The target, MxaH protein from Methyloceanibacter: MSPLLPAVAARRSRLLLVALTALCLAGCDDKSATATRTPVPQEDERSVYSQITWLDAGSPITPAQWLASRTAKTELPQNDPRVEAARTELGLAAHRFGDEPRMIANRAVQLEGMLAKRGIHETAPEIIEALLPVAETSGALQGFGALCQQYFNLRQQGIGRKAAVERLQDLSLREPGSDRSHG

The starting design, a 67-residue minibinder: DEEIIRFFRRIRRQKQRFLRRTSARVGVSEDDSENVLYDKLTEPERDTHWLYYIADQQFEQYLRRLQ

Predicted starting complex, target first:
């Protein structure tokens, strides 16, 4: 009956499973997992701004209006102080990261959604503000999207916001950076 | 160690195939920036792209720990 006892092979499988839990990509439902379904009591109205997950270049909605309105859960006019604050933040981020404001907003909203699936609730404007200091040590070398992915990776490991940002600043200063000239 | 590296290499190959398929479908060159491709992806494709790049970052982190 020894062919019916695969227990010896299970030890190797256990090691593989432990290594895979840190990745959690396909094993956690890659689509509309239950973790993506978060009850939001007053979000059934399907506001246009909450339904948009990627702002197209031809959209009549500006990136600043989009971000501020998503956060406020209502449509804000272009001259609302929150829209003006988002515009200033996006302009600064675009300058420091060397990305377009629309792409900064798009990647921040994507990060917000990915974090929310992990139970981490930070708005896109908060994410942009938190990551601005990293640009001062890294410049435009990485692009904002790659930085968002690095931040997510640290946060999903349980590292807090301040510690994650400090880690990213430290990595930037260590610079793999004998290659800054990239001749 | 070898099994973990083989797993990450498989994921990286899947990512490369995904990028080639989506780039060919939307008419984007490999020389174009990532942002040009992203603008033409569907929402599920952008999510898939995100997960592949996270896995790549985890692979690079794992390799650095082996050094």
């Amino acid at each position: 009956m020894s062919p019916l006892l695969p227990a010896v092979a299970a030890r190797r499988s256990r090691l593989l499973l432990v290594a895979l839990t840190a990745l959690c990509l396909a094993g956690c439902d890659d689509k509309s997992a239950t973790a993506t379904r978060t009850p939001v009591p007053q979000e059934d109205e399907r506001s246009v701004y909450s339904q948009i997950t990627w702002l197209d270049a031809g959209s009549p909605i500006t990136p600043a209006q989009w971000l501020a309105s998503r956060t406020a859960k209502t449509e804000l006019p272009q001259n609302d102080p929150r829209v003006e604050a988002a515009r200033t933040e996006l302009g600064l981020a675009a300058h420091r990261f060397g990305d377009e404001p629309r792409m900064i907003a798009n990647r921040a909203v994507q990060l917000e959604g990915m974090l929310a699936k992990r139970g981490i609730h930070e708005t896109a404007p908060e994410i942009i503000e938190a990551l601005l200091p990293v640009a001062e040590t890294s410049g435009a070398l990485q692009g904002f999207g790659a930085l968002c992915q690095q931040y997510f990776n640290l946060r999903q490991q349980g590292i807090g916001r301040k510690a994650a940002v400090e880690r990213l600043q430290d990595l930037s200063l260590r610079e793999p950076g004998s290659d800054r000239s990239h001749g | 160690d070898e099994e973990i590296i083989r797993f990450f290499r498989r994921i990286r190959r899947q990512k490369q195939r995904f990028l080639r398929r989506t780039s060919a479908r939307v008419g984007v060159s490999e020389d174009d920036s990532e942002n040009v491709l992203y603008d033409k992806l569907t929402e599920p494709e952008r999510d898939t792209h995100w997960l592949y790049y996270i896995a790549d970052q985890q692979f690079e982190q794992y390799l650095r720990r082996l050094q």

The site was largely helical. On the binder's third helix, W50 nestled among target Q110, L111, M114, C148, Q149 and F152, with binder I54 and Q57 also resting on target Q149. From the second helix, binder E34 and D39 formed salt bridges with target R107 and R102, respectively. All structures and outcomes here are computed predictions, with no affinity measurements behind them. Each variant was compared with the reference, meaning the best design up to that point.

## Variant 1: R46K+L51A

R46K+L51A was strongly disfavored by the calculation. Binder R46 had lain against target W54 and made a backbone hydrogen bond with target Q110, while binder L51 touched target L25 and M114. The variant could not be placed reliably, so its contacts are unknown. Losing arginine's flat guanidinium group, leucine's bulk, or both may have weakened the packing.

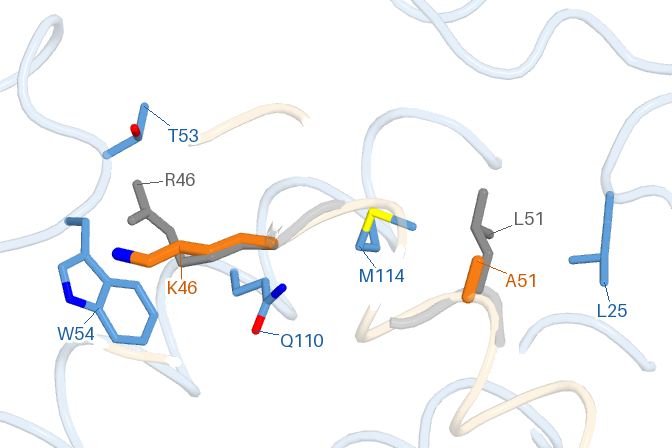
R46K+L51A laid onto the reference pose, with old side chains gray, new ones orange, and target L25, T53, W54, Q110 and M114 blue. Only one of the repeated predictions is pictured each time, with dashes for its possible hydrogen bonds; the text follows the consensus of the predictions, so the two can differ.

## Variant 2: D47E

D47E was expected to enhance affinity greatly and became the reference. On the third helix, D47 had formed a salt bridge with target K117, which the longer glutamate only grazed. The binder shifted, gaining hydrogen bonds from its N35 and Y38 to target D99 and Q110, respectively, while losing some other contacts. The benefit may have come from this repositioning.

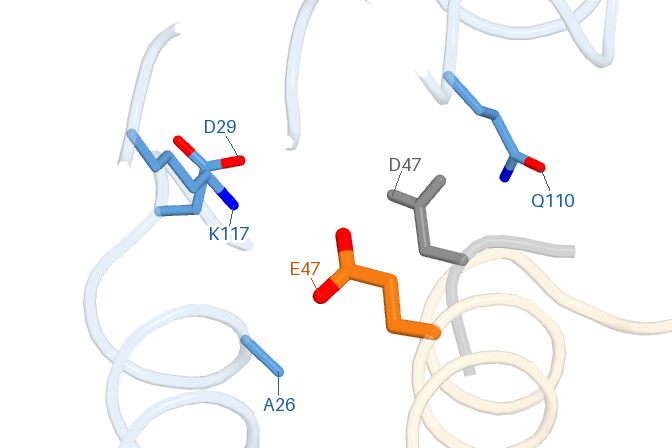
D47E with target A26, D29, Q110 and K117.

## Variant 3: H49S+L63W

The third-helix pair H49S+L63W was predicted to be deleterious. Binder H49 had hydrogen-bonded to target Q149, whereas the shorter serine found no lasting partner and the pose moved. Position 63 had no stable contact as either residue. The lost bond is a plausible cause, though the swaps were not separated.

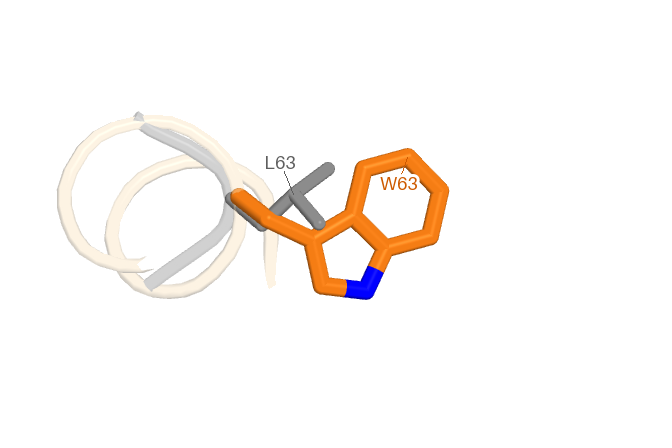
L63W, with the old binder laid onto the new pose and no target residue close enough to draw.

## Variant 4: Q61S

Q61S was computed to be unfavorable. From late in the third helix, the glutamine had hydrogen-bonded to target N153 and Q157. Serine kept neither bond, and the binder shifted. Although serine is also polar, it was probably too short to span the gap.

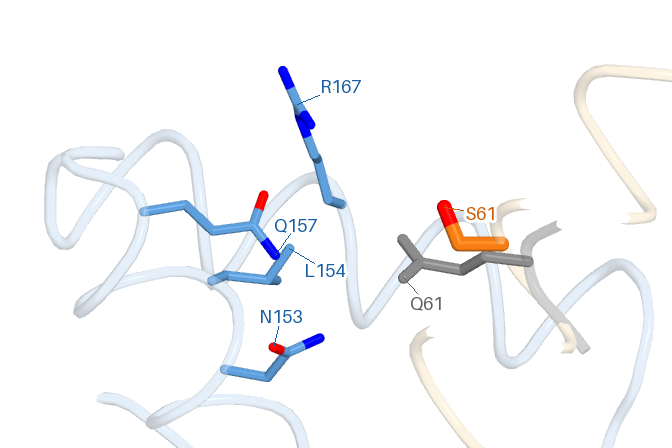
Q61S with target N153, L154, Q157 and R167.

## Variant 5: E3Y+Q61S

E3Y+Q61S was expected to reduce affinity. Position 3, in the first helix, engaged the target as neither glutamate nor tyrosine, and binder S61 again lacked the bonds to target N153 and Q157. A new salt bridge from binder E47 to target K117 evidently did not compensate.

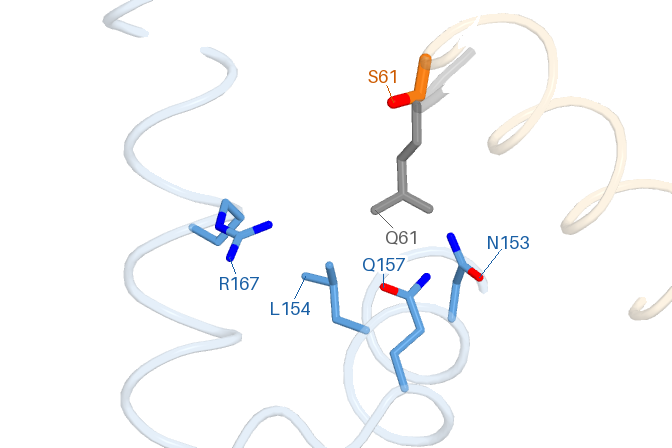
The Q61S swap of this pair, with target N153, L154, Q157 and R167.

## Variant 6: I4Q+Q67M

The calculation strongly disfavored I4Q+Q67M. Neither original residue had held the target steadily. In the altered pose, Q4 on the binder's first helix merely brushed target V8, and the binder's terminal M67 remained unengaged. These contacts do not explain so large a penalty.

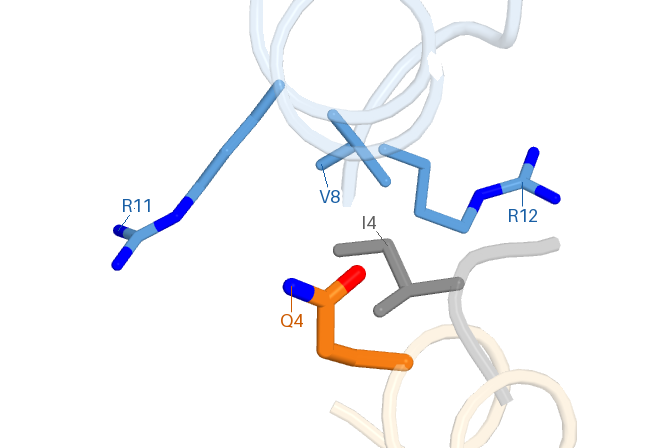
I4Q with target V8, R11 and R12.

## Variant 7: R64L

R64L, near the end of the third helix, was predicted to be deleterious. Arginine had only skimmed target L171, and leucine made no lasting contact. However, the pose changed and binder Q61 lost its hydrogen bonds to target N153 and Q157, suggesting an indirect cost.

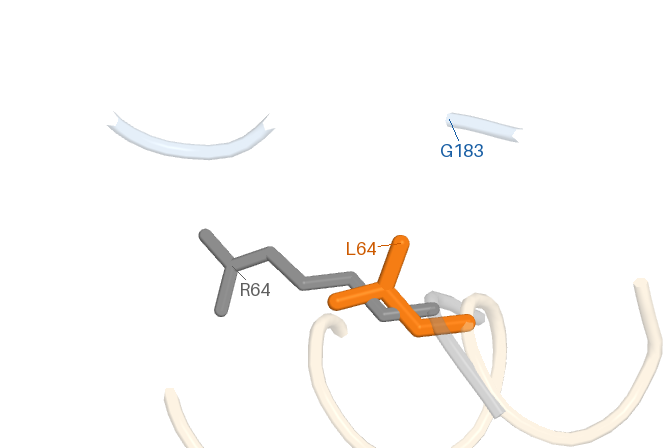
R64L with target G183, the old binder laid onto the new pose.

## Variant 8: E60G

E60G was computed to be highly unfavorable. Neither residue had a steady target partner, but binder H49 and W50 lost hydrogen bonds to target Q149 and Q110, respectively, even as binder E47 paired with target K117. Glycine makes a backbone more flexible and may have loosened the third helix, which carried most of the interface.

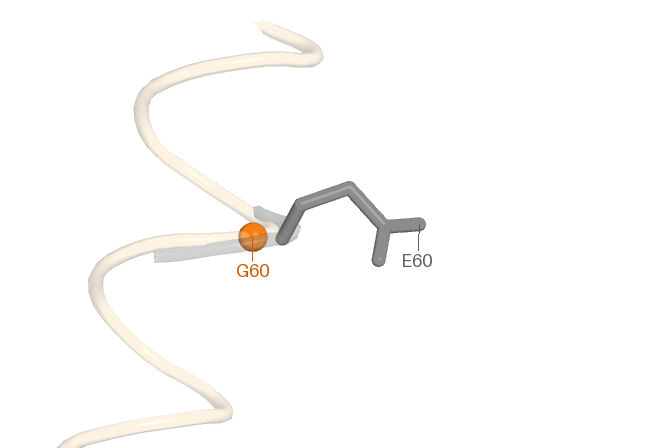
E60G, with no target residue near enough to show.

## Variant 9: F7Q+Q58H

F7Q+Q58H was expected to reduce affinity sharply. First-helix position 7 had no persistent contact before or after, and histidine at 58 preserved the hydrogen bond to target N153. The binder moved, however, and its Q61 let go of target N153 and Q157. Either a poorly fitting histidine ring or the loss of phenylalanine from the binder's fold could have contributed.

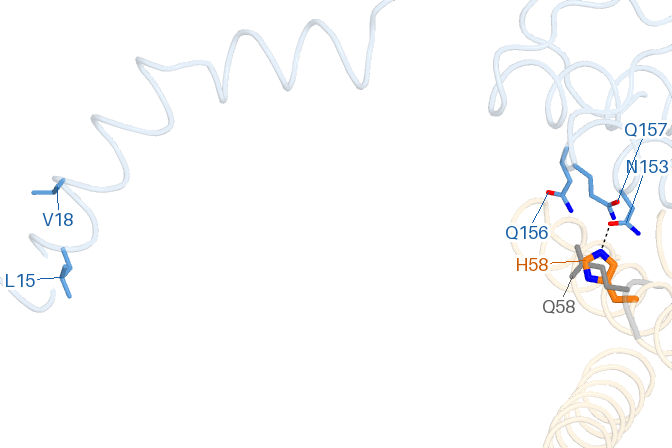
Q58H with target L15, V18, N153, Q156 and Q157.

## Variant 10: Y38L

Y38L was favored by the calculation and joined D47E in the reference. This second-helix tyrosine had rested against target W54, R107 and Q110, hydrogen-bonding to the last. Leucine retained only the packing with target W54 and R107. As the pose adjusted, binder E47 paired with target K117 and binder Q57 bonded to target N153, while binder N35 and H49 lost hydrogen bonds. A smaller nonpolar side chain may have let the helices settle better.

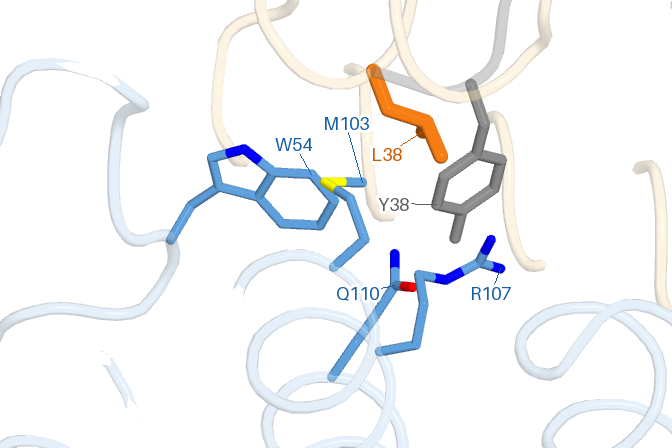
Y38L with target W54, M103, R107 and Q110.

## Variant 11: P44E+I54V

P44E+I54V was predicted to be neutral and was not kept. Position 44, early in the third helix, had no steady partner either way. Binder V54 preserved isoleucine's packing against target Q149 and F152, and met target N153 through a backbone hydrogen bond. Gains and losses elsewhere may have canceled out.

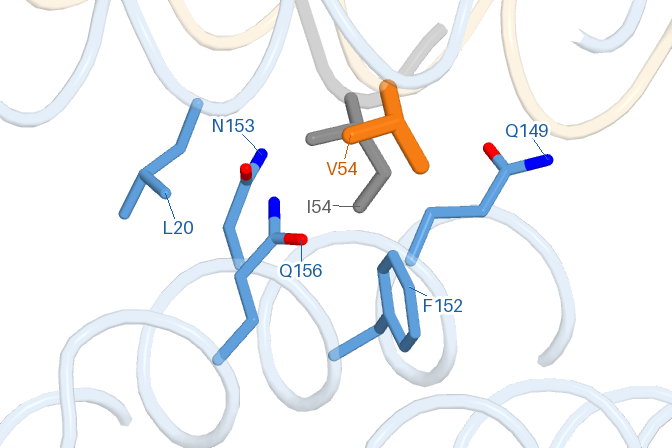
I54V with target L20, Q149, F152, N153 and Q156.

## Variant 12: Y53N+I54V

Y53N+I54V was predicted to be beneficial, and both third-helix swaps entered the reference. Binder Y53 had scarcely reached target Q149, whereas asparagine packed against it and formed a hydrogen bond, as two amides readily can. Binder V54 still touched target Q149, F152 and N153, and binder L51 gained contact with target M114. The amide pairing is a plausible explanation, but Y53N was never tested alone.

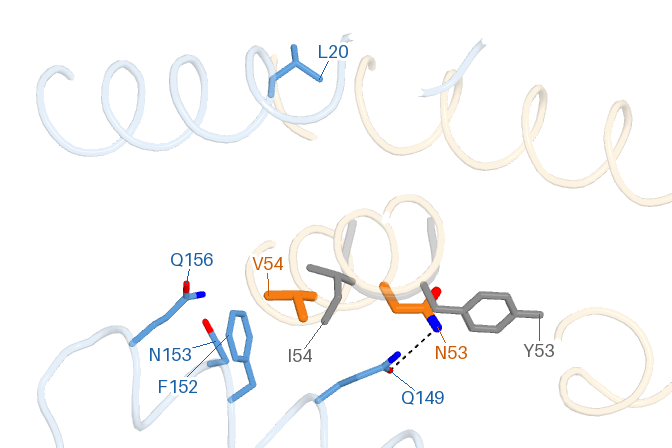
Y53N+I54V with target L20, Q149, F152, N153 and Q156.

## Variant 13: I4G

I4G was expected to leave affinity about the same, so the reference stood. Neither residue made a stable target contact. Glycine was apparently tolerated here, perhaps because the start of the first helix contributed little to the interface.

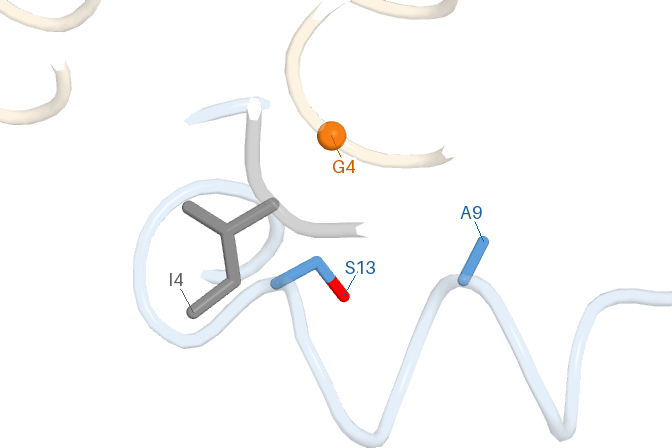
I4G with target A9 and S13.

## Variant 14: W50F

W50F was computed to be neutral, and tryptophan stayed. Phenylalanine held on to target Q110, M114, Q149 and F152 but no longer reached target L111 or C148. A single aromatic ring seemed sufficient for this partly hydrophobic patch.

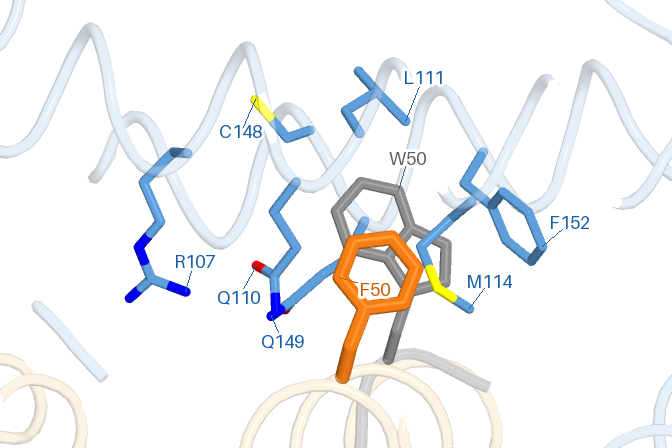
W50F with target R107, Q110, L111, M114, C148, Q149 and F152.

## Variant 15: R64N

The calculation neither favored nor disfavored R64N, leaving the reference unchanged. The pose shifted, but neither side chain held the target steadily. The contrast with R64L might reflect a preference for polar residues here, although the two swaps were made in different references.

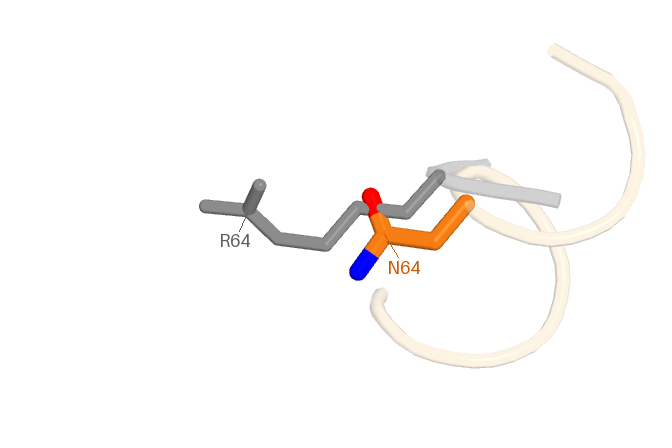
R64N, with the old binder laid onto the new pose and no target residue within drawing range.

## What the predictions favored

The best design carried Y38L+D47E+Y53N+I54V. It was strongly favored over the start by the calculation, and its interface was predicted with confidence.

Its sequence: DEEIIRFFRRIRRQKQRFLRRTSARVGVSEDDSENVLLDKLTEPERETHWLYNVADQQFEQYLRRLQ

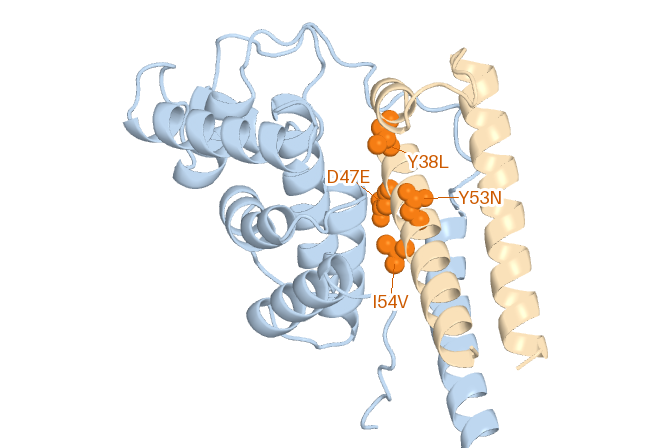
The final complex, with the target pale blue, the binder pale orange and the side chains changed from the start as orange spheres.

The predictions favored a nonpolar center on the binder's third helix. An aromatic residue at 50, tryptophan or phenylalanine, covered target M114 and F152, supported by leucine at 51 and valine or isoleucine at 54. Amide side chains lined the adjoining polar surface: binder N53 bonded to target Q149, binder Q57 to the backbone of target A146 and Q150, and binder Q58 and Q61 to target N153.

Toward the other end, leucine was preferred to tyrosine at binder position 38, where it joined binder R46 against target W54. Acidic binder residues E34, D39 and E47 met target R107, R102 and K117, respectively, with glutamate much preferred to aspartate at 47.

The predictions argued against shortening binder Q61 to serine, placing glycine at 60 or putting leucine at 64. They also disfavored R46K+L51A, H49S+L63W, I4Q+Q67M and F7Q+Q58H as pairs. Several costly variants changed only residues with little or no target contact, so such positions should not be assumed free to vary.